The target was a type II toxin-antitoxin system PemK/MazF family toxin from Weissella.

Target sequence: MNSDYVPEKGDIVLVDFSPSRGEEIAKRRPAVVLSTPGYYLTSGLVIVVPITHATNNRLRDTFIPFETDADVDGLINPFQVRSMSVKGRHIAYAGGQVDENTLNQVFQFLDFALDR

Starting minibinder sequence: SEELLELMRLAAPYMRQVIEADAAQGDKFDPDDMSKATAGVTDEQIGIMISVHKFMMEEPDAFRAAFAEMQ

Backbone model:
Amino acid sequence: MNSDYVPEKGDIVLVDFSPSRGEEIAKRRPAVVLSTPGYYLTSGLVIVVPITHATNNRLRDTFIPFETDADVDGLINPFQVRSMSVKGRHIAYAGGQVDENTLNQVFQFLDFALDR
Amino acid sequence: SEELLELMRLAAPYMRQVIEADAAQGDKFDPDDMSKATAGVTDEQIGIMISVHKFMMEEPDAFRAAFAEMQ
């Protein structure tokens, strides 16, 4: 039973994206946790960026490669930052974290893109 | 450098626009599809964002220094 999982920055998790799509089956995809344990403990939420293999788009060359011990591959899409309910999205730890350099690159991107 | 700083200032609003347009999709967003979020962005603007991204990855200390100057 994994009832005590507390997401930490850099964790790779599996997420049910779009579980409110009515009749469609939710997309279960990996994502990288950006938020702190304290954020989860106070809100039930986690901030994530998805990992995708879909490279057929105009922004592909801005996606971020990563290293991990988890059995997960793909590219981090830093444009799709989301706050999501851990319970509502059935978020589960995927067995590893992204490397620290990659995590710093994601934060550097977000600092730059969102800072006026 | 001055050239990097000018490029970053040009790119930042377009990157923010894409993030905000994607966020506006709420629960309907698709983690495998950026087409709606990029509908308002030209190929030239995409190219500028790619250039800043490459510099961020290849020259992180220079990028960080330029970003500090933007503050």

All structures and binding outcomes described here were computed, and none was measured.

The first mutant changed Val18 to Tyr in the binder's first helix, where the valine rested against target Phe79. It came out far behind the starting design in the prediction. The tyrosine reached target Leu59 as well as Phe79, but binder Met15 lost Phe79 and binder Ile19 lost target Leu114. The large ring probably crowded a hydrophobic patch better suited to a small side chain. The starting design remained the incumbent, the design on which the next mutant was built.

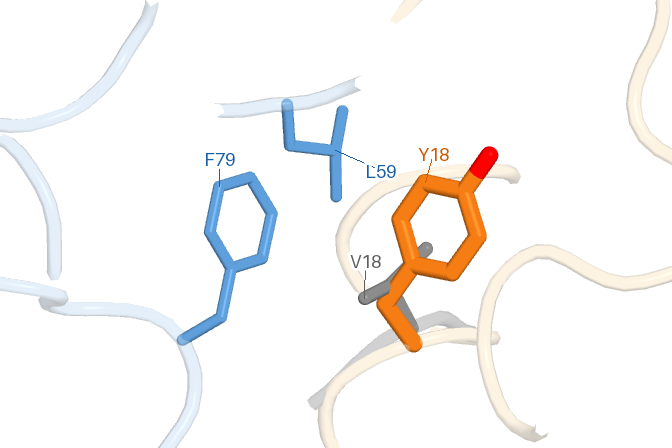
Val18 to Tyr beside target Leu59 and Phe79, with the old side chain in gray, the new one in orange and target residues in blue. The close-ups each come from a single predicted structure, whose polar contacts are dashed; the discussion ignores those that don't recur across predictions.

Met34 to Tyr, in helix 2, was paired with Phe67 to Ile, in helix 4. The methionine had packed against target Asn57, Phe79 and Gln80, and the phenylalanine against target Asp111, Phe112 and Asp115. The pair was computed to be strongly unfavorable. Tyr34 kept the same partners, whereas Ile67 retained only Phe112, and binder Asp30 lost its backbone hydrogen bond to Gln80. A rigid ring at 34, reduced coverage at 67, or both could have been responsible.

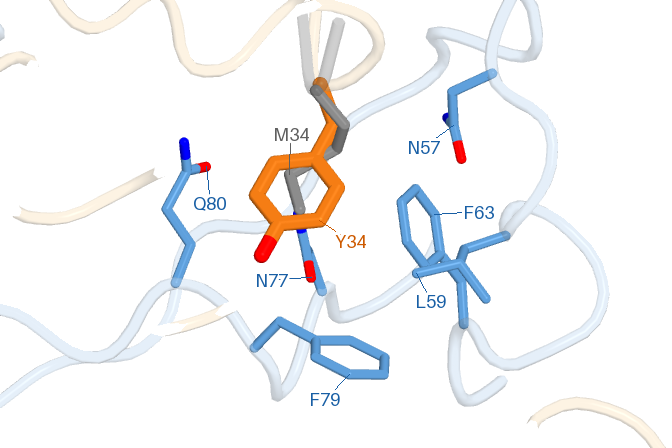
Met34 to Tyr among target Asn57, Leu59, Phe63, Asn77, Phe79 and Gln80.

The next mutant combined Arg16 to Lys, in helix 1, with Met49 to Tyr, in helix 3. Arg16 had only grazed target Ala113 and Asp115, while Met49 lay against target Phe79. Together they were predicted to diminish binding greatly. Lys16 stayed peripheral, Tyr49 met target Leu59 instead of Phe79, and binder Met15 also lost Phe79. Poorer packing around that ring was a plausible cause, although neither substitution was tested alone.

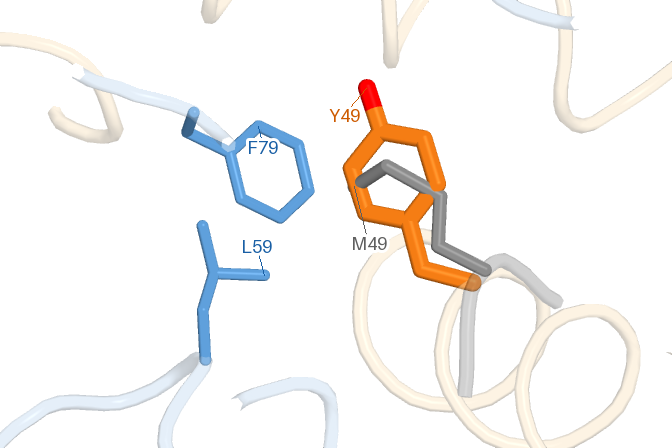
Met49 to Tyr, shown with target Leu59 and Phe79.

Met8 to Ser shortened a helix 1 side chain that leaned on target Phe112. This mutant scored about level with the incumbent and was not kept. Serine still touched the ring, and binder Ala11 joined it there. With several binder residues surrounding Phe112, the length of this methionine appeared dispensable.

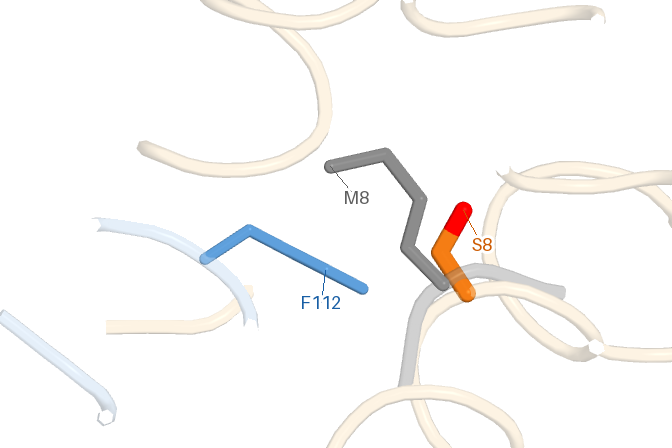
Met8 to Ser next to target Phe112.

In helix 4, binder Phe63 to Tyr added a hydroxyl to a ring that contacted target Gln108 and Phe112. Predicted binding hardly moved, and the incumbent stood. The tyrosine let go of Gln108 but stayed against Phe112, which suggested that either aromatic side chain could provide the useful packing.

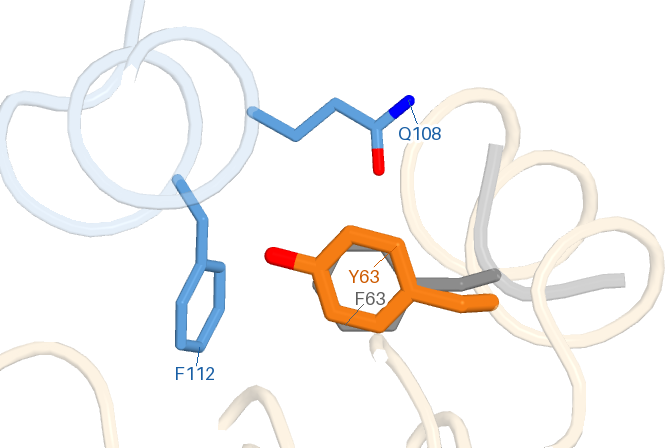
Binder Phe63 to Tyr with target Gln108 and Phe112.

Arg64 to His altered the adjacent binder position, where the arginine only brushed target Gln108. The substitution was computed to be roughly neutral and was left behind. Histidine made the same marginal contact, so a long, positively charged side chain seemed to contribute little here.

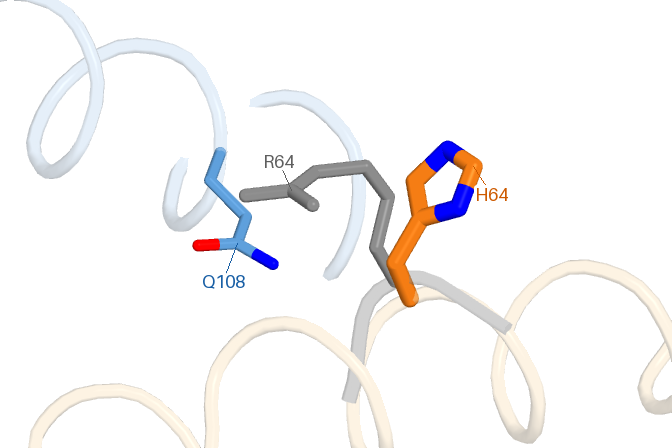
Arg64 to His near target Gln108.

Arg16 to Phe revisited the helix 1 position at the fringe of target Ala113 and Asp115. It came out neither ahead nor behind in the prediction, so the arginine stayed. The new ring did settle against target Leu114, but one more hydrophobic contact at the edge of the interface apparently counted for little.

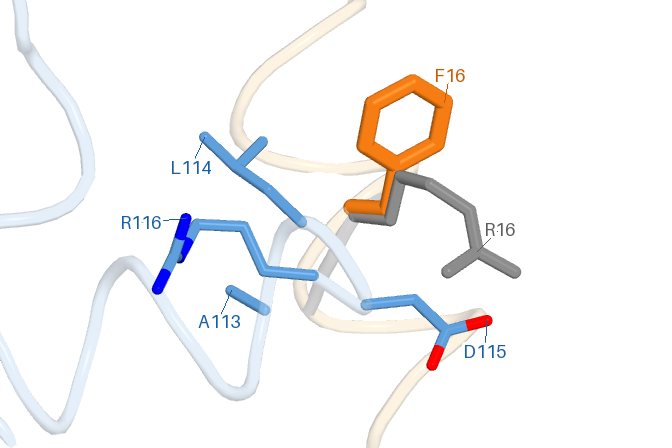
Arg16 to Phe alongside target Ala113, Leu114, Asp115 and Arg116.

Asp32 to Glu lengthened an acidic residue in the loop between binder helices 1 and 2. The aspartate had formed salt bridges with target Lys27 and Arg29 and a hydrogen bond to target Thr52. The prediction was essentially unchanged, as was the incumbent. Glutamate held on to Arg29 and Thr52, while Lys27 lost its contacts with binder positions 30, 31 and 32. Keeping the negative charge and those two partners may have been enough.

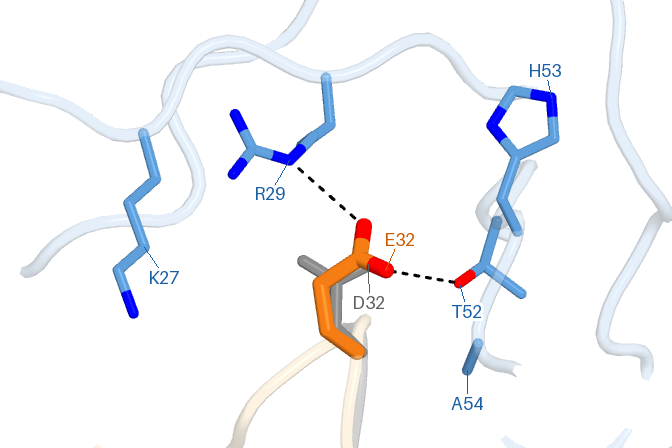
Asp32 to Glu with target Lys27, Arg29, Thr52, His53 and Ala54.

Binder Ile46 to Gln, in helix 3, and Phe63 to Lys were made together. The isoleucine had sat against target Arg58 and Leu59, and the phenylalanine against target Gln108 and Phe112. The mutant scored below the incumbent. Gln46 kept both partners and added hydrogen bonds to Arg58, while Lys63 exchanged Phe112 for target Asp111, and binder Met56 lost target Gln108 and Phe109. Polar groups pay a price for leaving water, and the new bonds perhaps could not offset that and the lost packing. The share of each substitution remained unknown.

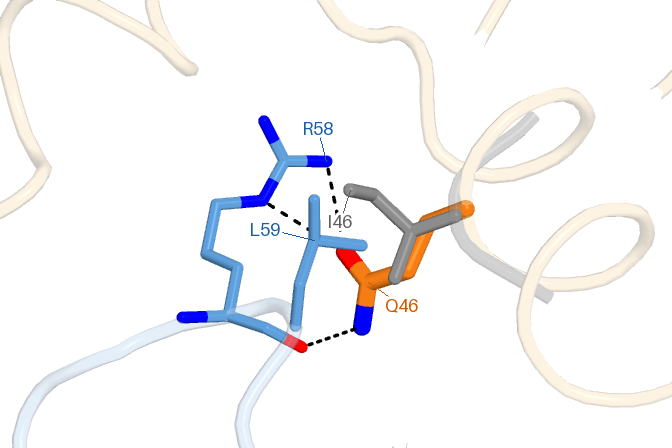
Ile46 to Gln beside target Arg58 and Leu59.

Thr38 to Val replaced a hydroxyl with a methyl group in helix 2, where the threonine touched target Leu59 and made a backbone hydrogen bond to target Arg58. The computed result was a near tie, and threonine was retained. Valine preserved both interactions, as might be expected from its similar branched shape and from a bond that did not need the hydroxyl.

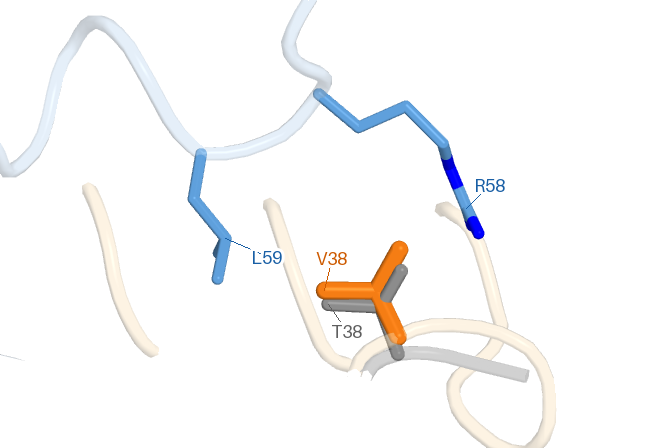
Thr38 to Val against target Arg58 and Leu59.

Ala23 to Tyr put a large ring late in helix 1, where alanine had scarcely reached target Arg82. No real change in binding was predicted, and the substitution was dropped. Even tyrosine only skimmed target Val81 and Arg82, so most of the added bulk probably lay outside the interface.

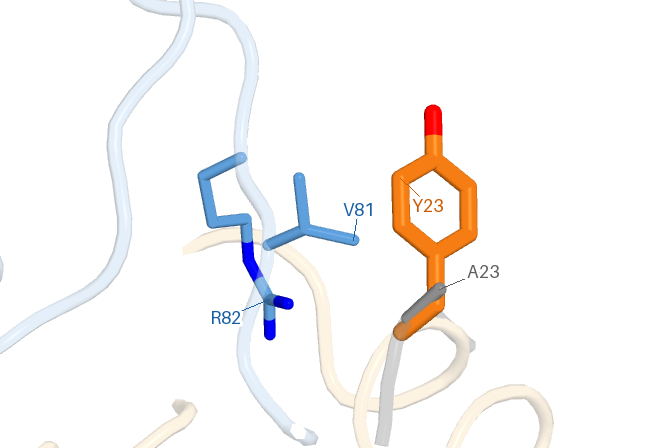
Ala23 to Tyr near target Val81 and Arg82.

Lys28 to Asn, in the loop after helix 1, was combined with binder Asp61 to Ser, in helix 4. The lysine had made glancing contact with target Arg21, and the aspartate had no consistent target partner. This mutant came out ahead in the prediction and became the incumbent. Asn28 hydrogen-bonded to target Arg89, binder Gly26 gained a backbone hydrogen bond to target Arg82, and binder Asp27 traded its salt bridge with Arg89 for a backbone hydrogen bond. Removing a positive charge near several arginines may have helped the loop settle, though a contribution from Ser61 could not be excluded.

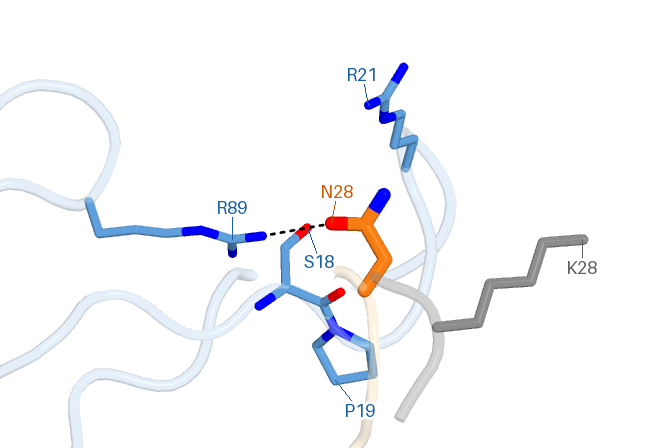
Lys28 to Asn with target Ser18, Pro19, Arg21 and Arg89.

On that background, Met56 to Tyr changed a helix 3 residue nestled against target Gln108 and Phe109. The substitution was computed to be unfavorable and was discarded. Tyrosine made hydrogen bonds to Gln108 and the backbone of target Gln105, but neither it nor binder Ile19 now touched Phe109. Flexible methionine likely fitted this hydrophobic spot in a way the new polar contacts could not replace.

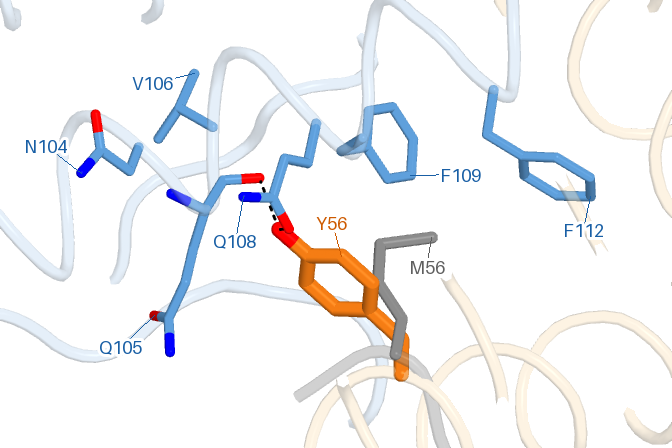
Met56 to Tyr among target Asn104, Gln105, Val106, Gln108, Phe109 and Phe112.

Phe67 to Asn removed a helix 4 ring that, in the incumbent, lay on target Asp111 and Phe112. The mutant scored about the same and was not adopted. Asparagine touched only Phe112, as isoleucine had earlier. A large ring therefore seemed unnecessary here, which cast suspicion on Tyr34 in that earlier pair, although both the replacement and the background differed.

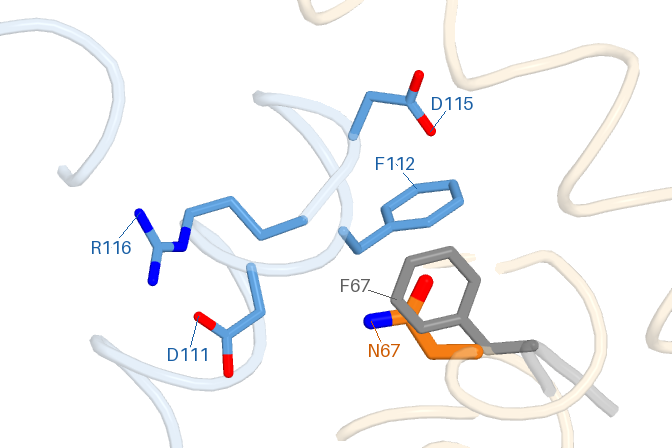
Phe67 to Asn beside target Asp111, Phe112, Asp115 and Arg116.

Asp22 to Asn neutralized a helix 1 residue that had packed against and hydrogen-bonded to target Gln80, while making a salt bridge and a backbone hydrogen bond with target Arg82. It was predicted to boost binding and was carried forward. Asn22 gave up the salt bridge and the Gln80 hydrogen bond, kept the other contacts, and bonded to the backbone of target Phe79. An amide can donate a hydrogen bond to a backbone carbonyl, which a carboxylate cannot, and this may have explained the gain. Nearby, binder Asp27 recovered its salt bridge with target Arg89, and binder Phe29 reached target Pro50.

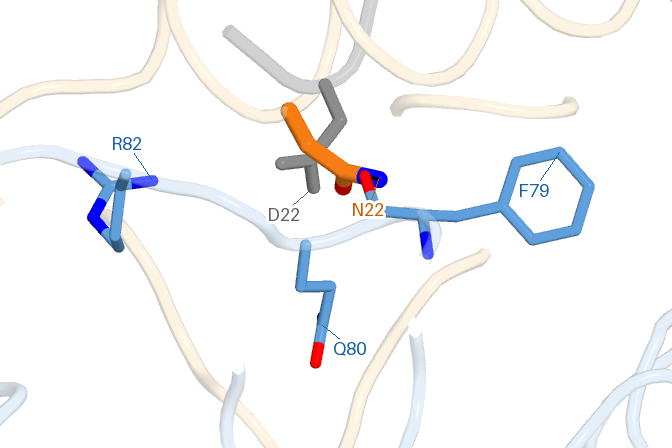
Asp22 to Asn with target Phe79, Gln80 and Arg82.

Val41 to Phe enlarged a residue in the loop between helices 2 and 3, whose only target contact was a backbone hydrogen bond to Arg58. The mutant scored above the incumbent and replaced it. Phenylalanine kept that bond and added no target contact, while binder Ile50 lost target Asp61. The contacts did not explain the improvement.

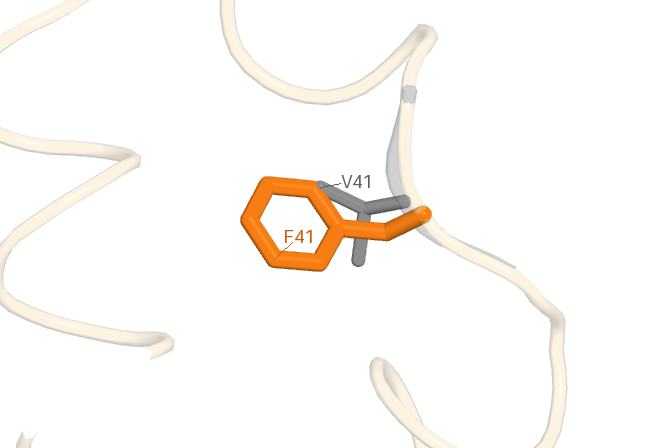
Val41 to Phe, with no target residue close enough to be drawn.

Thr38 to Glu and Ile46 to Trp altered two binder residues facing target Arg58 and Leu59. Both had touched Leu59, with the threonine making a backbone hydrogen bond to Arg58 and the isoleucine packing against it. The prediction put this mutant far behind the incumbent. Both new side chains contacted both target residues, but the hydrogen bond at 38 disappeared and binder Val18 lost Leu59. The pair probably overfilled the space around this target loop, though neither substitution could be blamed alone.

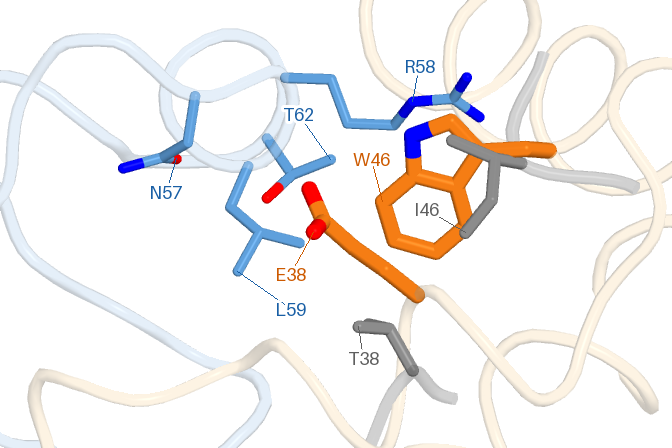
Thr38 to Glu and Ile46 to Trp around target Asn57, Arg58, Leu59 and Thr62.

The best design overall carried Lys28 to Asn, Asp61 to Ser, Asp22 to Asn and Val41 to Phe. It scored far above the starting design, and its interface was predicted with confidence.

Final sequence: SEELLELMRLAAPYMRQVIEANAAQGDNFDPDDMSKATAGFTDEQIGIMISVHKFMMEEPSAFRAAFAEMQ

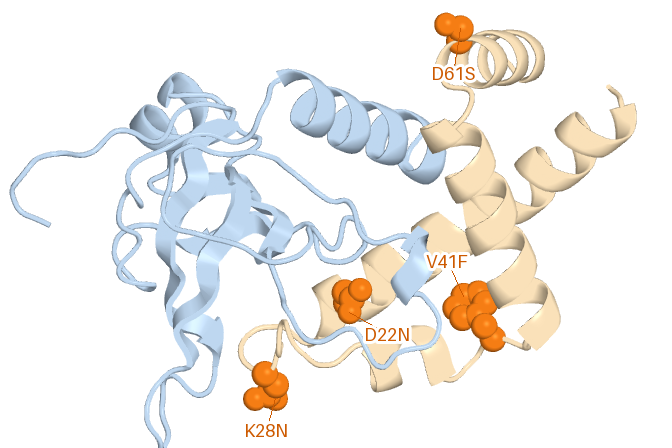
The final complex, with the target in pale blue, the binder in pale orange and the side chains that differ from the start as orange spheres.

The predictions favored a binder that covered two hydrophobic areas with closely fitting nonpolar side chains. Binder Val18, Met34, Ile46 and Met49 covered the area at target Leu59 and Phe79, binder Val52, Met56 and Phe63 covered the one at target Phe109 and Phe112, and binder Met15 and Ile19 spanned both. Toward the target's basic residues, the favored design presented acidic Asp27, Asp30 and Asp32, with Phe29 and Pro31 packed on target Phe17 and Pro50. Neutral asparagine was preferred at binder position 22 and, together with Ser61, at 28. Phenylalanine was preferred at 41 for reasons that stayed unclear.

The substitutions to avoid, by these predictions, were tyrosine at binder position 18 or 56 and the combinations that put bulkier or more polar residues at 34, 38, 46, 49 or 63. Single substitutions at 8, 16, 23, 32, 38, 63, 64 and 67 were tolerated without benefit. New hydrogen bonds accompanied gains in the polar region near target Arg82 and Arg89, but not where they came at the expense of hydrophobic packing.